Researcher: The target is a gamma-glutamylcyclotransferase family protein from Synechococcales: MATSFEQIFVYGSLKSGRSAHHLLAGAQRQSDGWLDGVRMGRFEGYPMLWSGDQAIDGEVYRVDPALMAQLDAYEGVPNDYIRLQRQLRDGRQVWVYMHPSAGL

The starting nanobody, numbered sequentially along its chain, is: QVQLVESGGGLVQAGGSLRLSCAASGSISSINSMGWYRQAPGKQRELVAVITSTGKTGYADSVEGRSTISSDNAKNTVYLQLSSLKPEDTAVYYCNALRNGPRNPFRHTGYWGQGTQVTVSS

This is the structural model for those sequences.
Amino acid sequence: MATSFEQIFVYGSLKSGRSAHHLLAGAQRQSDGWLDGVRMGRFEGYPMLWSGDQAIDGEVYRVDPALMAQLDAYEGVPNDYIRLQRQLRDGRQVWVYMHPSAGL
Amino acid sequence: QVQLVESGGGLVQAGGSLRLSCAASGSISSINSMGWYRQAPGKQRELVAVITSTGKTGYADSVEGRSTISSDNAKNTVYLQLSSLKPEDTAVYYCNALRNGPRNPFRHTGYWGQGTQVTVSS
């Protein structure tokens, strides 16, 4: 029997040292990663990714379903952000909070 | 079901300003957000600004401090005020509207206008 865990890629307020990082308390940090095919912008002053031709680095955390639900609420899913499955440069499958236009 | 009509484009000298308008009609009651994208020749279409149904706004870093998105709900119209225009802002500007998917909130339906040309001369 295995606990169902997902991986999440964070690039803004959830990063270590940032204002919302406390929401990841107890989550196991994994190796950092690179995400291609994005572009950085601002939404109400917070970092927000859109589809684009740039790359960014970020942090990766293992999350259980309960923590995932808390993060979805924090990110205002689905009206403010949506959560998409993306592949990092190193091949890992991760969830990323992005602007809803990225789900077109 | 949703029609978007852009207007307000044109030729302007560098340093100038334009106000783009996007009038929405049709089945618009469930639109989650509207926004503006632009596409220059030979480049990918890129997001410029977005506004949600609750009035929250977002901007690409490339237009930081030089654009303001707003809405007039009585007219079902979204505006993009562009200022301090540069030749690199030359593009076709497209209005976009997003509707939440009925079964998957992580998949939205997108509607696009025909585009309006903005040309900034040096």
């Amino acid at each position: 029997m295995a606990t169902s865990f997902e991986q999440i890629f964070v690039y803004g307020s959830l990063k270590s040292g940032r204002s919302a990082h406390h929401l990841l308390a107890g989550a196991q940090r994994q190796s950092d990663g690179w995400l291609d095919g994005v572009r950085m912008g601002r939404f109400e002053g917070y970092p927000m990714l859109w589809s684009g031709d740039q790359a960014i680095d970020g942090e990766v955390y293992r999350v259980d379903p309960a923590l995932m639900a808390q993060l979805d609420a924090y990110e205002g899913v689905p009206n403010d952000y949506i959560r998409l499955q993306r592949q990092l440069r190193d091949g890992r499958q991760v969830w990323v909070y992005m602007h809803p236009s990225a789900g077109l | 079901q949703v029609q978007l009509v852009e207007s307000g484009g044109g030729l302007v000298q560098a340093g100038g300003s334009l106000r783009l308008s996007c009038a929405a009609s049709g089945s618009i009651s469930s639109i989650n957000s509207m926004g503006w994208y632009r596409q220059a020749p030979g480049k990918q279409r890129e997001l410029v600004a977005v506004i949600t149904s609750t009035g929250k706004t977002g901007y690409a870093d490339s237009v930081e401090g030089r654009s303001t998105i707003s809405s007039d709900n009585a007219k079902n119209t979204v505006y993009l005020q562009l200022s301090s225009l540069k030749p690199e802002d030359t593009a076709v500007y497209y209005c976009n509207a997003l509707r939440n998917g009925p079964r998957n909130p992580f998949r939205h339906t997108g509607y696009w206008g025909q585009g309006t040309q903005v040309t900034v001369s040096s």

Modeller: All structures and binding effects here are computed estimates, not measurements.

Researcher: What happens with methionine in place of the binder's Gly58 and arginine in place of its His108?

Modeller: Predicted affinity is far lower. Gly58 in CDR2 grazes the target's Arg42 and Phe43, while His108 in CDR3 rests against its Pro100. The variant has no reliably modelled placement, and neither swap can be singled out. The starting design stays.

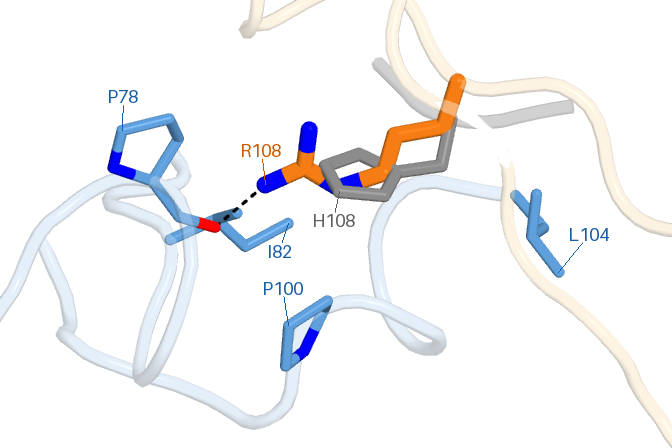
Arginine in place of His108, with the old side chain gray, the new one orange and target residues Pro78, Ile82, Pro100 and Leu104 blue. In every panel, a dashed line is a polar contact in that particular model; some don't hold up in repeat predictions, and the text doesn't count them.

Researcher: And tryptophan in place of Val50, in CDR2?

Modeller: That is predicted to strengthen binding, giving the best design so far. Valine touches the target's Phe43 and His99; tryptophan keeps both and also reaches Met48 and Trp50 of the target. Its broad ring probably covers this largely aromatic patch more fully. Elsewhere, binder Glu64 meets target Arg42, while binder Glu46 loses its salt bridge to target Arg39.

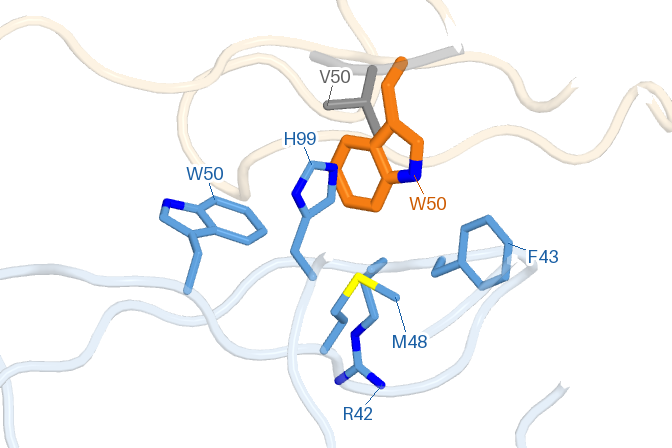
Tryptophan in place of Val50, beside target Phe43, Met48, Trp50 and His99.

Researcher: What about histidine in place of Thr52, in the same loop?

Modeller: It makes a much poorer predicted binder, so threonine stays. Histidine hydrogen bonds to the target's Asp80 and the backbone of its Asn79, but gives up threonine's contact with target Phe43. The binder's Trp50 also parts from the target's Trp50. The new polar contacts apparently cannot repay the lost packing.

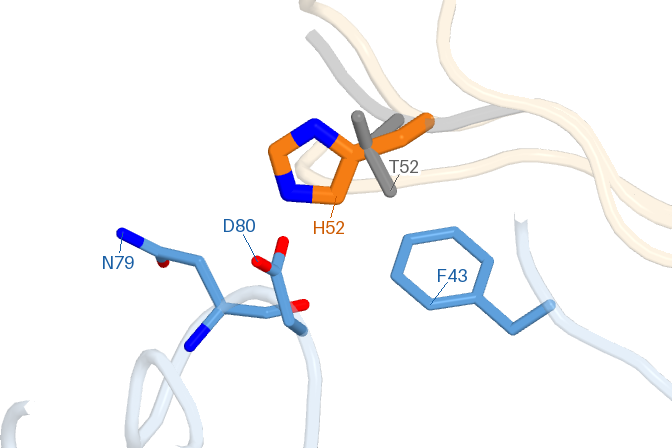
Histidine in place of Thr52, near target Phe43, Asn79 and Asp80.

Researcher: How does leucine in place of Phe106, in CDR3, fare?

Modeller: Predicted affinity is about the same, and phenylalanine stays. Its ring lies against the target's Val77, Ile82 and Arg83, whereas leucine reaches only Ile82. A smaller hydrophobic side chain seems adequate here.

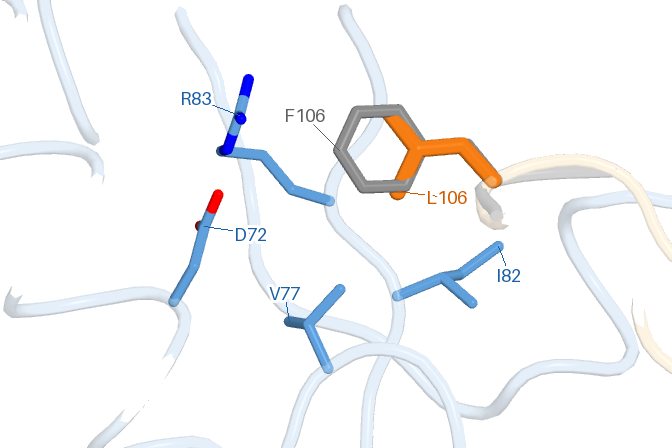
Leucine in place of Phe106, with target Val77, Ile82 and Arg83.

Researcher: Suppose CDR2 has valine in place of Thr57 and tryptophan in place of Gly58?

Modeller: The pair is predicted to destabilize the complex greatly and is dropped. Thr57 hydrogen bonds to target Glu44 through both backbone and side chain. Valine lacks its hydroxyl, and tryptophan may crowd the space beside glycine, but the variant's position is too uncertain to confirm either idea.

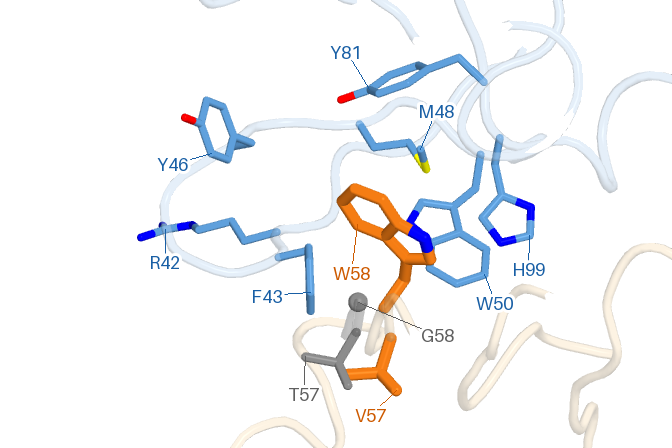
Valine in place of Thr57 and tryptophan in place of Gly58, near target Arg42, Phe43 and Met48.

Researcher: What does phenylalanine in place of Leu98 do?

Modeller: It is predicted to weaken binding, so leucine remains. This CDR3 leucine nestles against the target's Pro100 and Leu104, while phenylalanine meets its Ser101 instead. The flat ring may fit less well, and a new hydrogen bond from binder Asn32 to target Asn79 does not appear to compensate.

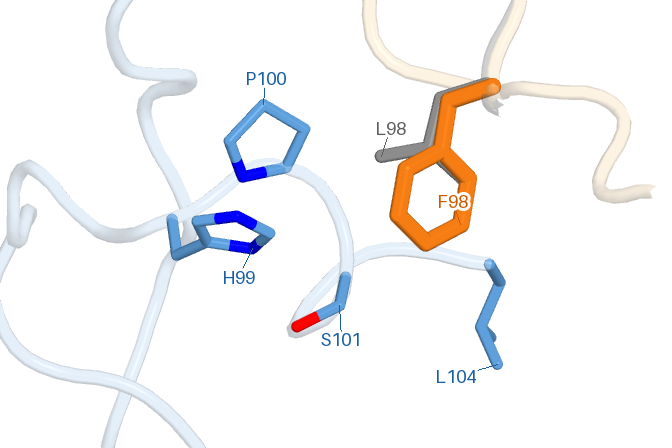
Phenylalanine in place of Leu98, beside target Pro100, Ser101 and Leu104.

Researcher: And alanine in place of Pro105, also in CDR3?

Modeller: Predicted binding is essentially unchanged, and proline is retained. Either residue touches target Pro78, suggesting that the binder's proline ring is dispensable. Binder Asn100 gains a hydrogen bond to target Asn79 without evident benefit.

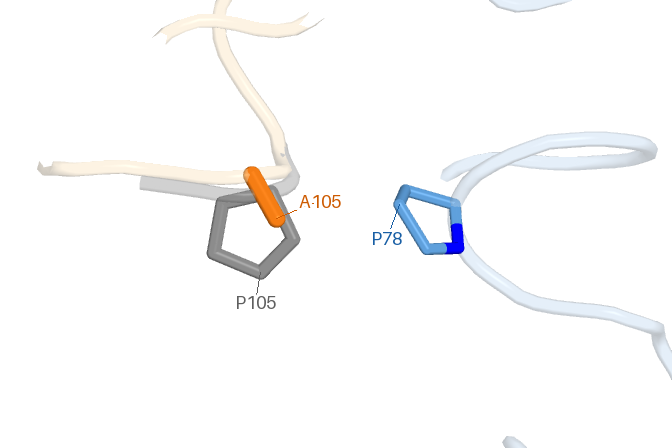
Alanine in place of Pro105, next to target Pro78.

Researcher: What comes of leucine in place of the binder's Trp50, with histidine in place of Thr57?

Modeller: This step gives a far poorer predicted binder and is set aside. Leucine keeps the target's Phe43, Trp50 and His99 but misses its Met48. Histidine preserves the backbone bonds to target Glu44 but loses the side-chain one. The binder's Leu47 and Ala60 also shed contacts, though others form elsewhere. Either swap could be responsible.

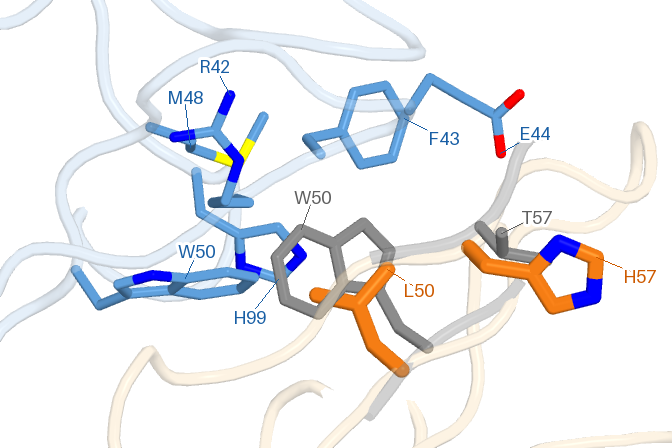
Leucine in place of binder Trp50 and histidine in place of Thr57, with target Phe43, Glu44, Met48 and His99.

Researcher: What if phenylalanine in place of Leu98 comes with glycine in place of Asn100, both in CDR3?

Modeller: Predicted affinity is lower, and both are dropped. Phenylalanine now touches the target's His99, Ser101 and Leu104 but again misses its Pro100, while glycine gives up asparagine's contact with target Pro78. The binder's Asn32 and Ser53 gain hydrogen bonds to target Asn79. Since phenylalanine alone is also unfavorable, glycine need not be the cause.

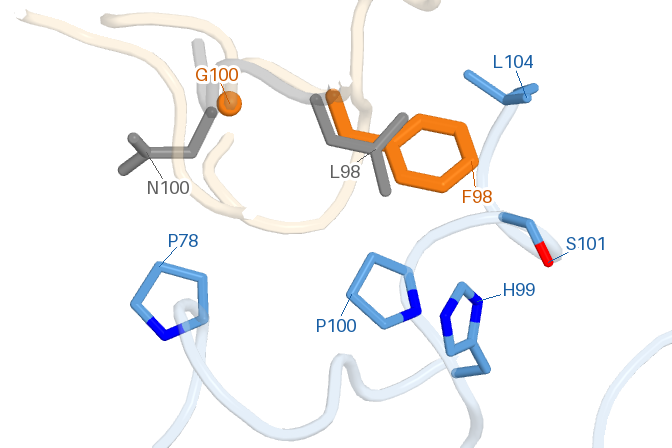
Phenylalanine in place of Leu98 and glycine in place of Asn100, near target Pro78, His99, Pro100, Ser101 and Leu104.

Researcher: How about lysine in place of Thr52 and tyrosine in place of Lys56?

Modeller: Together they are predicted to weaken binding sharply, and neither is kept. Both original CDR2 residues lean on target Phe43, and Lys56 forms a salt bridge with target Asp80. Moving the positive charge might disrupt this arrangement, but no dependable model of the new contacts emerges.

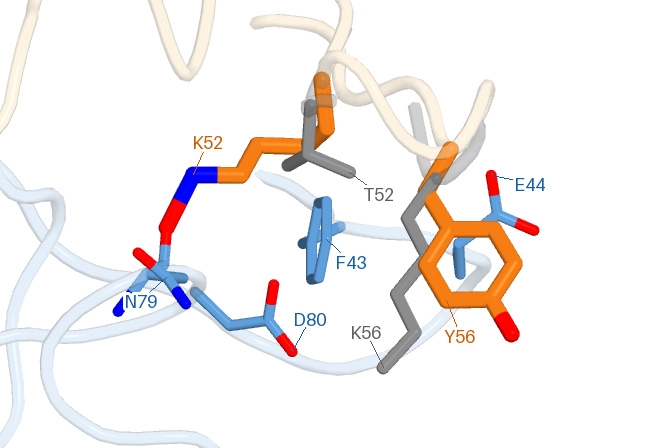
Lysine in place of Thr52 and tyrosine in place of Lys56, beside target Phe43, Glu44 and Asp80.

Researcher: And glutamate in place of Asn32, in CDR1?

Modeller: Predicted affinity hardly moves, so asparagine stays. It only brushes the target's Pro78 and Asn79; the longer glutamate settles against Asn79, apparently to little effect.

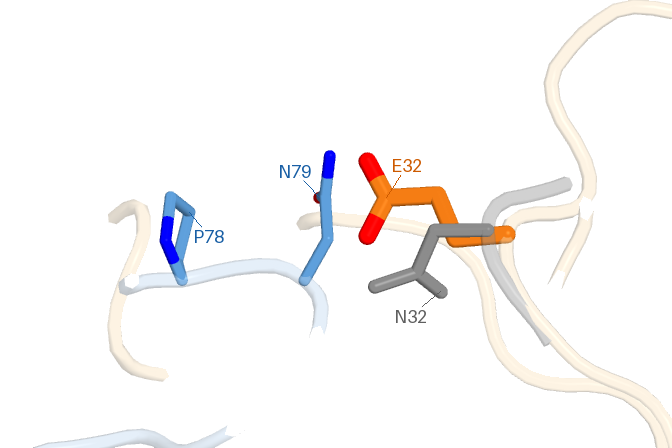
Glutamate in place of Asn32, near target Pro78 and Asn79.

Researcher: What does alanine in place of Gly110, in CDR3, do?

Modeller: It is predicted to stabilize the complex, making this the best design so far. Glycine scarcely reaches target Leu104, whereas alanine rests against it. The added methyl group probably fills a small gap beside that hydrophobic side chain.

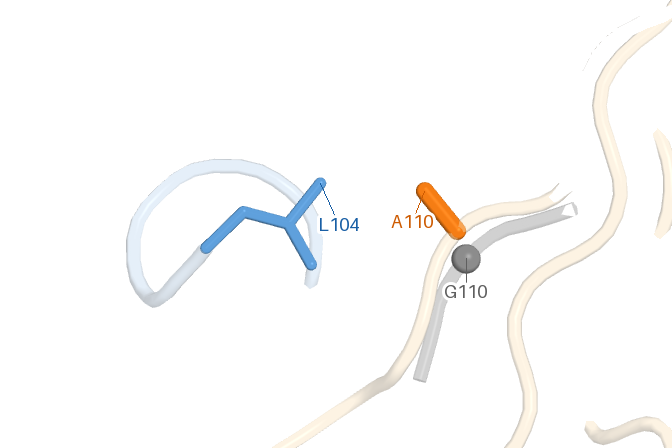
Alanine in place of Gly110, next to target Leu104.

Researcher: How does histidine in place of Lys56 fare?

Modeller: The result is a poorer predicted binder, so lysine remains. Both touch the target's Phe43 and Glu44, but the salt bridge to its Asp80 becomes a hydrogen bond. Mostly uncharged, histidine is probably a lesser partner for that carboxylate. Binder Phe106 also loses target Ile82.

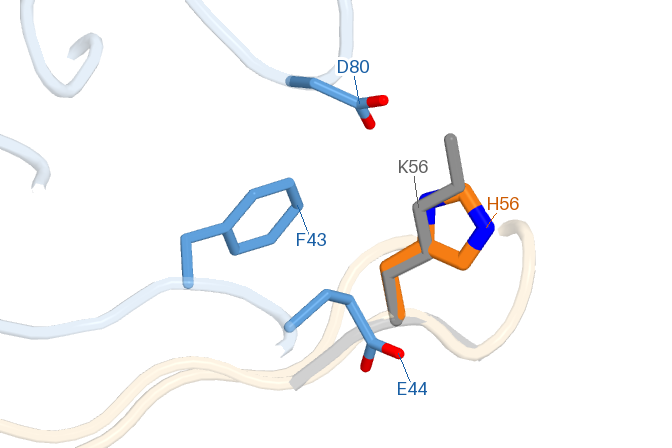
Histidine in place of Lys56, with target Phe43, Glu44 and Asp80.

Researcher: And serine in place of the binder's Trp50?

Modeller: Predicted affinity is much lower, and tryptophan stays. Serine touches and hydrogen bonds to the target's His99 but loses its Phe43, Met48 and Trp50. Gains elsewhere, including the salt bridge between binder Glu46 and target Arg39, seem unable to replace that nonpolar coverage.

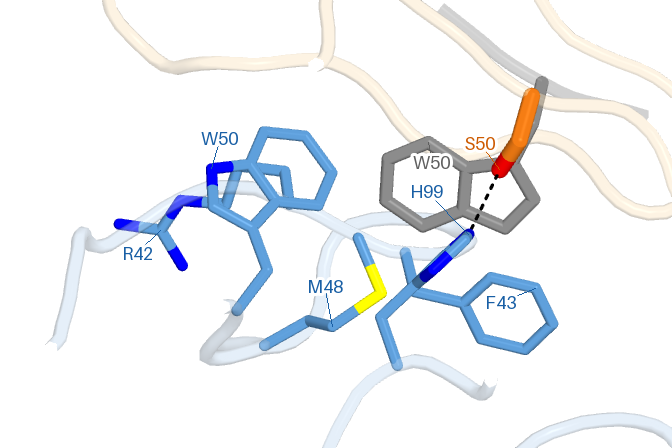
Serine in place of binder Trp50, beside target Phe43, Met48, Trp50 and His99.

Researcher: What about asparagine in place of Thr57 with valine in place of Gly58?

Modeller: This step is predicted to destabilize the complex severely and is discarded. Threonine's bonds to target Glu44 may be disturbed, or valine may not fit where glycine does. With no trustworthy placement for the variant, the cause stays open.

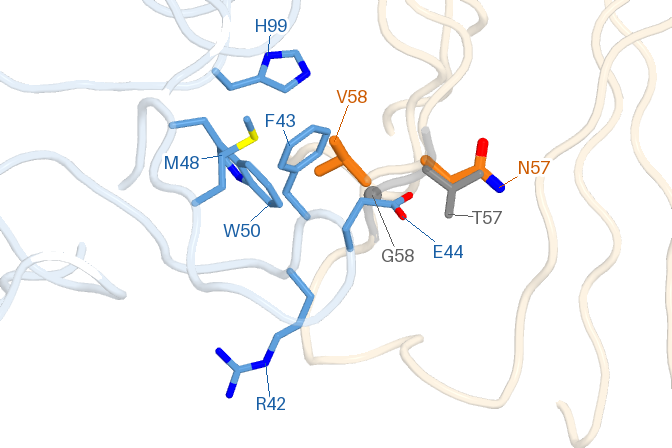
Asparagine in place of Thr57 and valine in place of Gly58, near target Arg42, Phe43 and Glu44.

Researcher: Suppose CDR3 has valine in place of Asn100 and methionine in place of Phe106?

Modeller: That gives a better predicted binder, and both swaps enter the best design so far. Like asparagine, valine only skims target Pro78, though it also grazes target Asn79. Methionine meets the same target residues as phenylalanine: Val77, Ile82 and Arg83. Such similar contacts do not explain the gain, and neither swap can be credited alone.

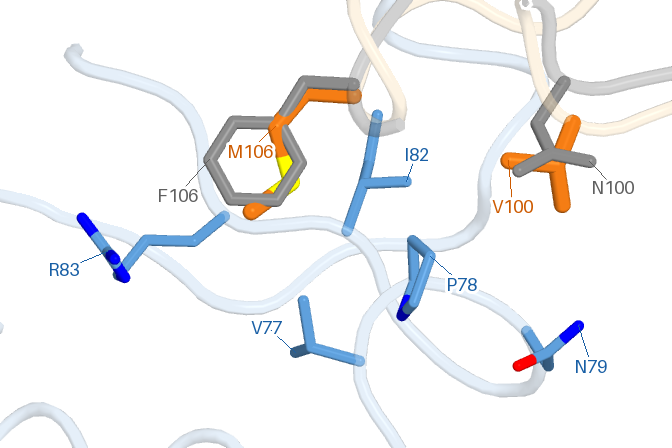
Valine in place of Asn100 and methionine in place of Phe106, with target Val77, Pro78, Asn79, Ile82 and Arg83.

Researcher: What happens with arginine in place of Pro105?

Modeller: Predicted affinity stays level, and proline is kept. Arginine still touches target Pro78, as alanine does, so this position seems to tolerate quite different sizes and charges.

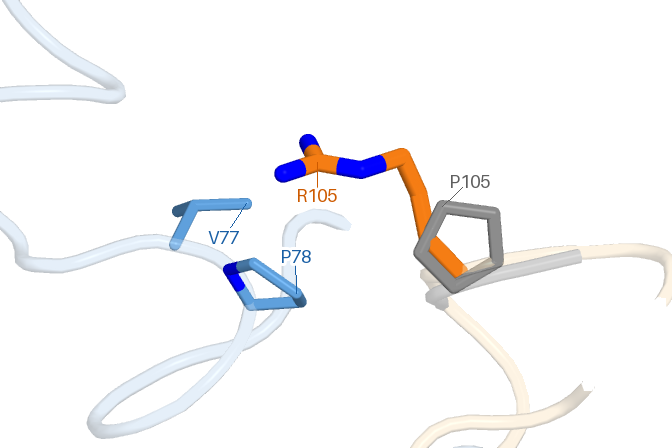
Arginine in place of Pro105, near target Val77 and Pro78.

Researcher: And serine in place of Tyr59, in CDR2?

Modeller: It is predicted to leave binding much as it is, so tyrosine stays. Both residues form a backbone-to-backbone hydrogen bond with target Arg42, which presumably does not need the ring. Binder Asp61 also gains a contact with target Gly41.

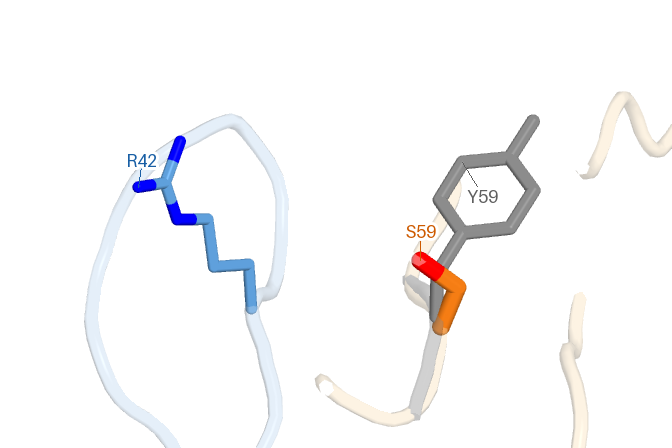
Serine in place of Tyr59, next to target Arg42.

Researcher: Which design is best overall?

Modeller: The one with tryptophan in place of Val50, valine in place of Asn100, methionine in place of Phe106 and alanine in place of Gly110. Its predicted affinity is far higher than the starting design's, and its interface is modelled with confidence. Its sequence is: QVQLVESGGGLVQAGGSLRLSCAASGSISSINSMGWYRQAPGKQRELVAWITSTGKTGYADSVEGRSTISSDNAKNTVYLQLSSLKPEDTAVYYCNALRVGPRNPMRHTAYWGQGTQVTVSS

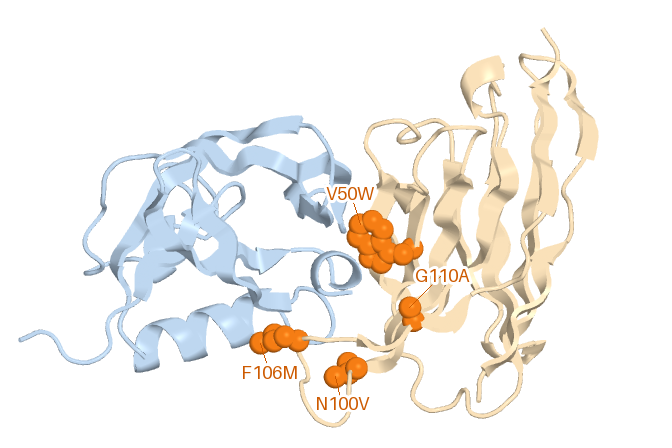
The whole final complex, with the target pale blue, the binder pale orange and the side chains that differ from the start as orange spheres.

Researcher: What does this target want from a binder?

Modeller: The predictions favor a large aromatic side chain at binder position 50, covering the target's Phe43, Met48, Trp50 and His99. They also favor keeping binder Thr52 against target Phe43, positively charged Lys56 beside target Asp80, and the Thr57 and Gly58 pair by target Glu44. Every step altering that pair fares far worse, although none isolates either residue.

In CDR3, they favor nonpolar, nonaromatic side chains: binder Leu98 and Ala110 against target Leu104, and Met106, together with Val100, by the target's stretch from Val77 to Arg83. Binder positions 32, 59 and 105 tolerate the swaps tried. The predictions argue against shrinking position 50, putting phenylalanine at 98, or trading packing on target Phe43 for new hydrogen bonds.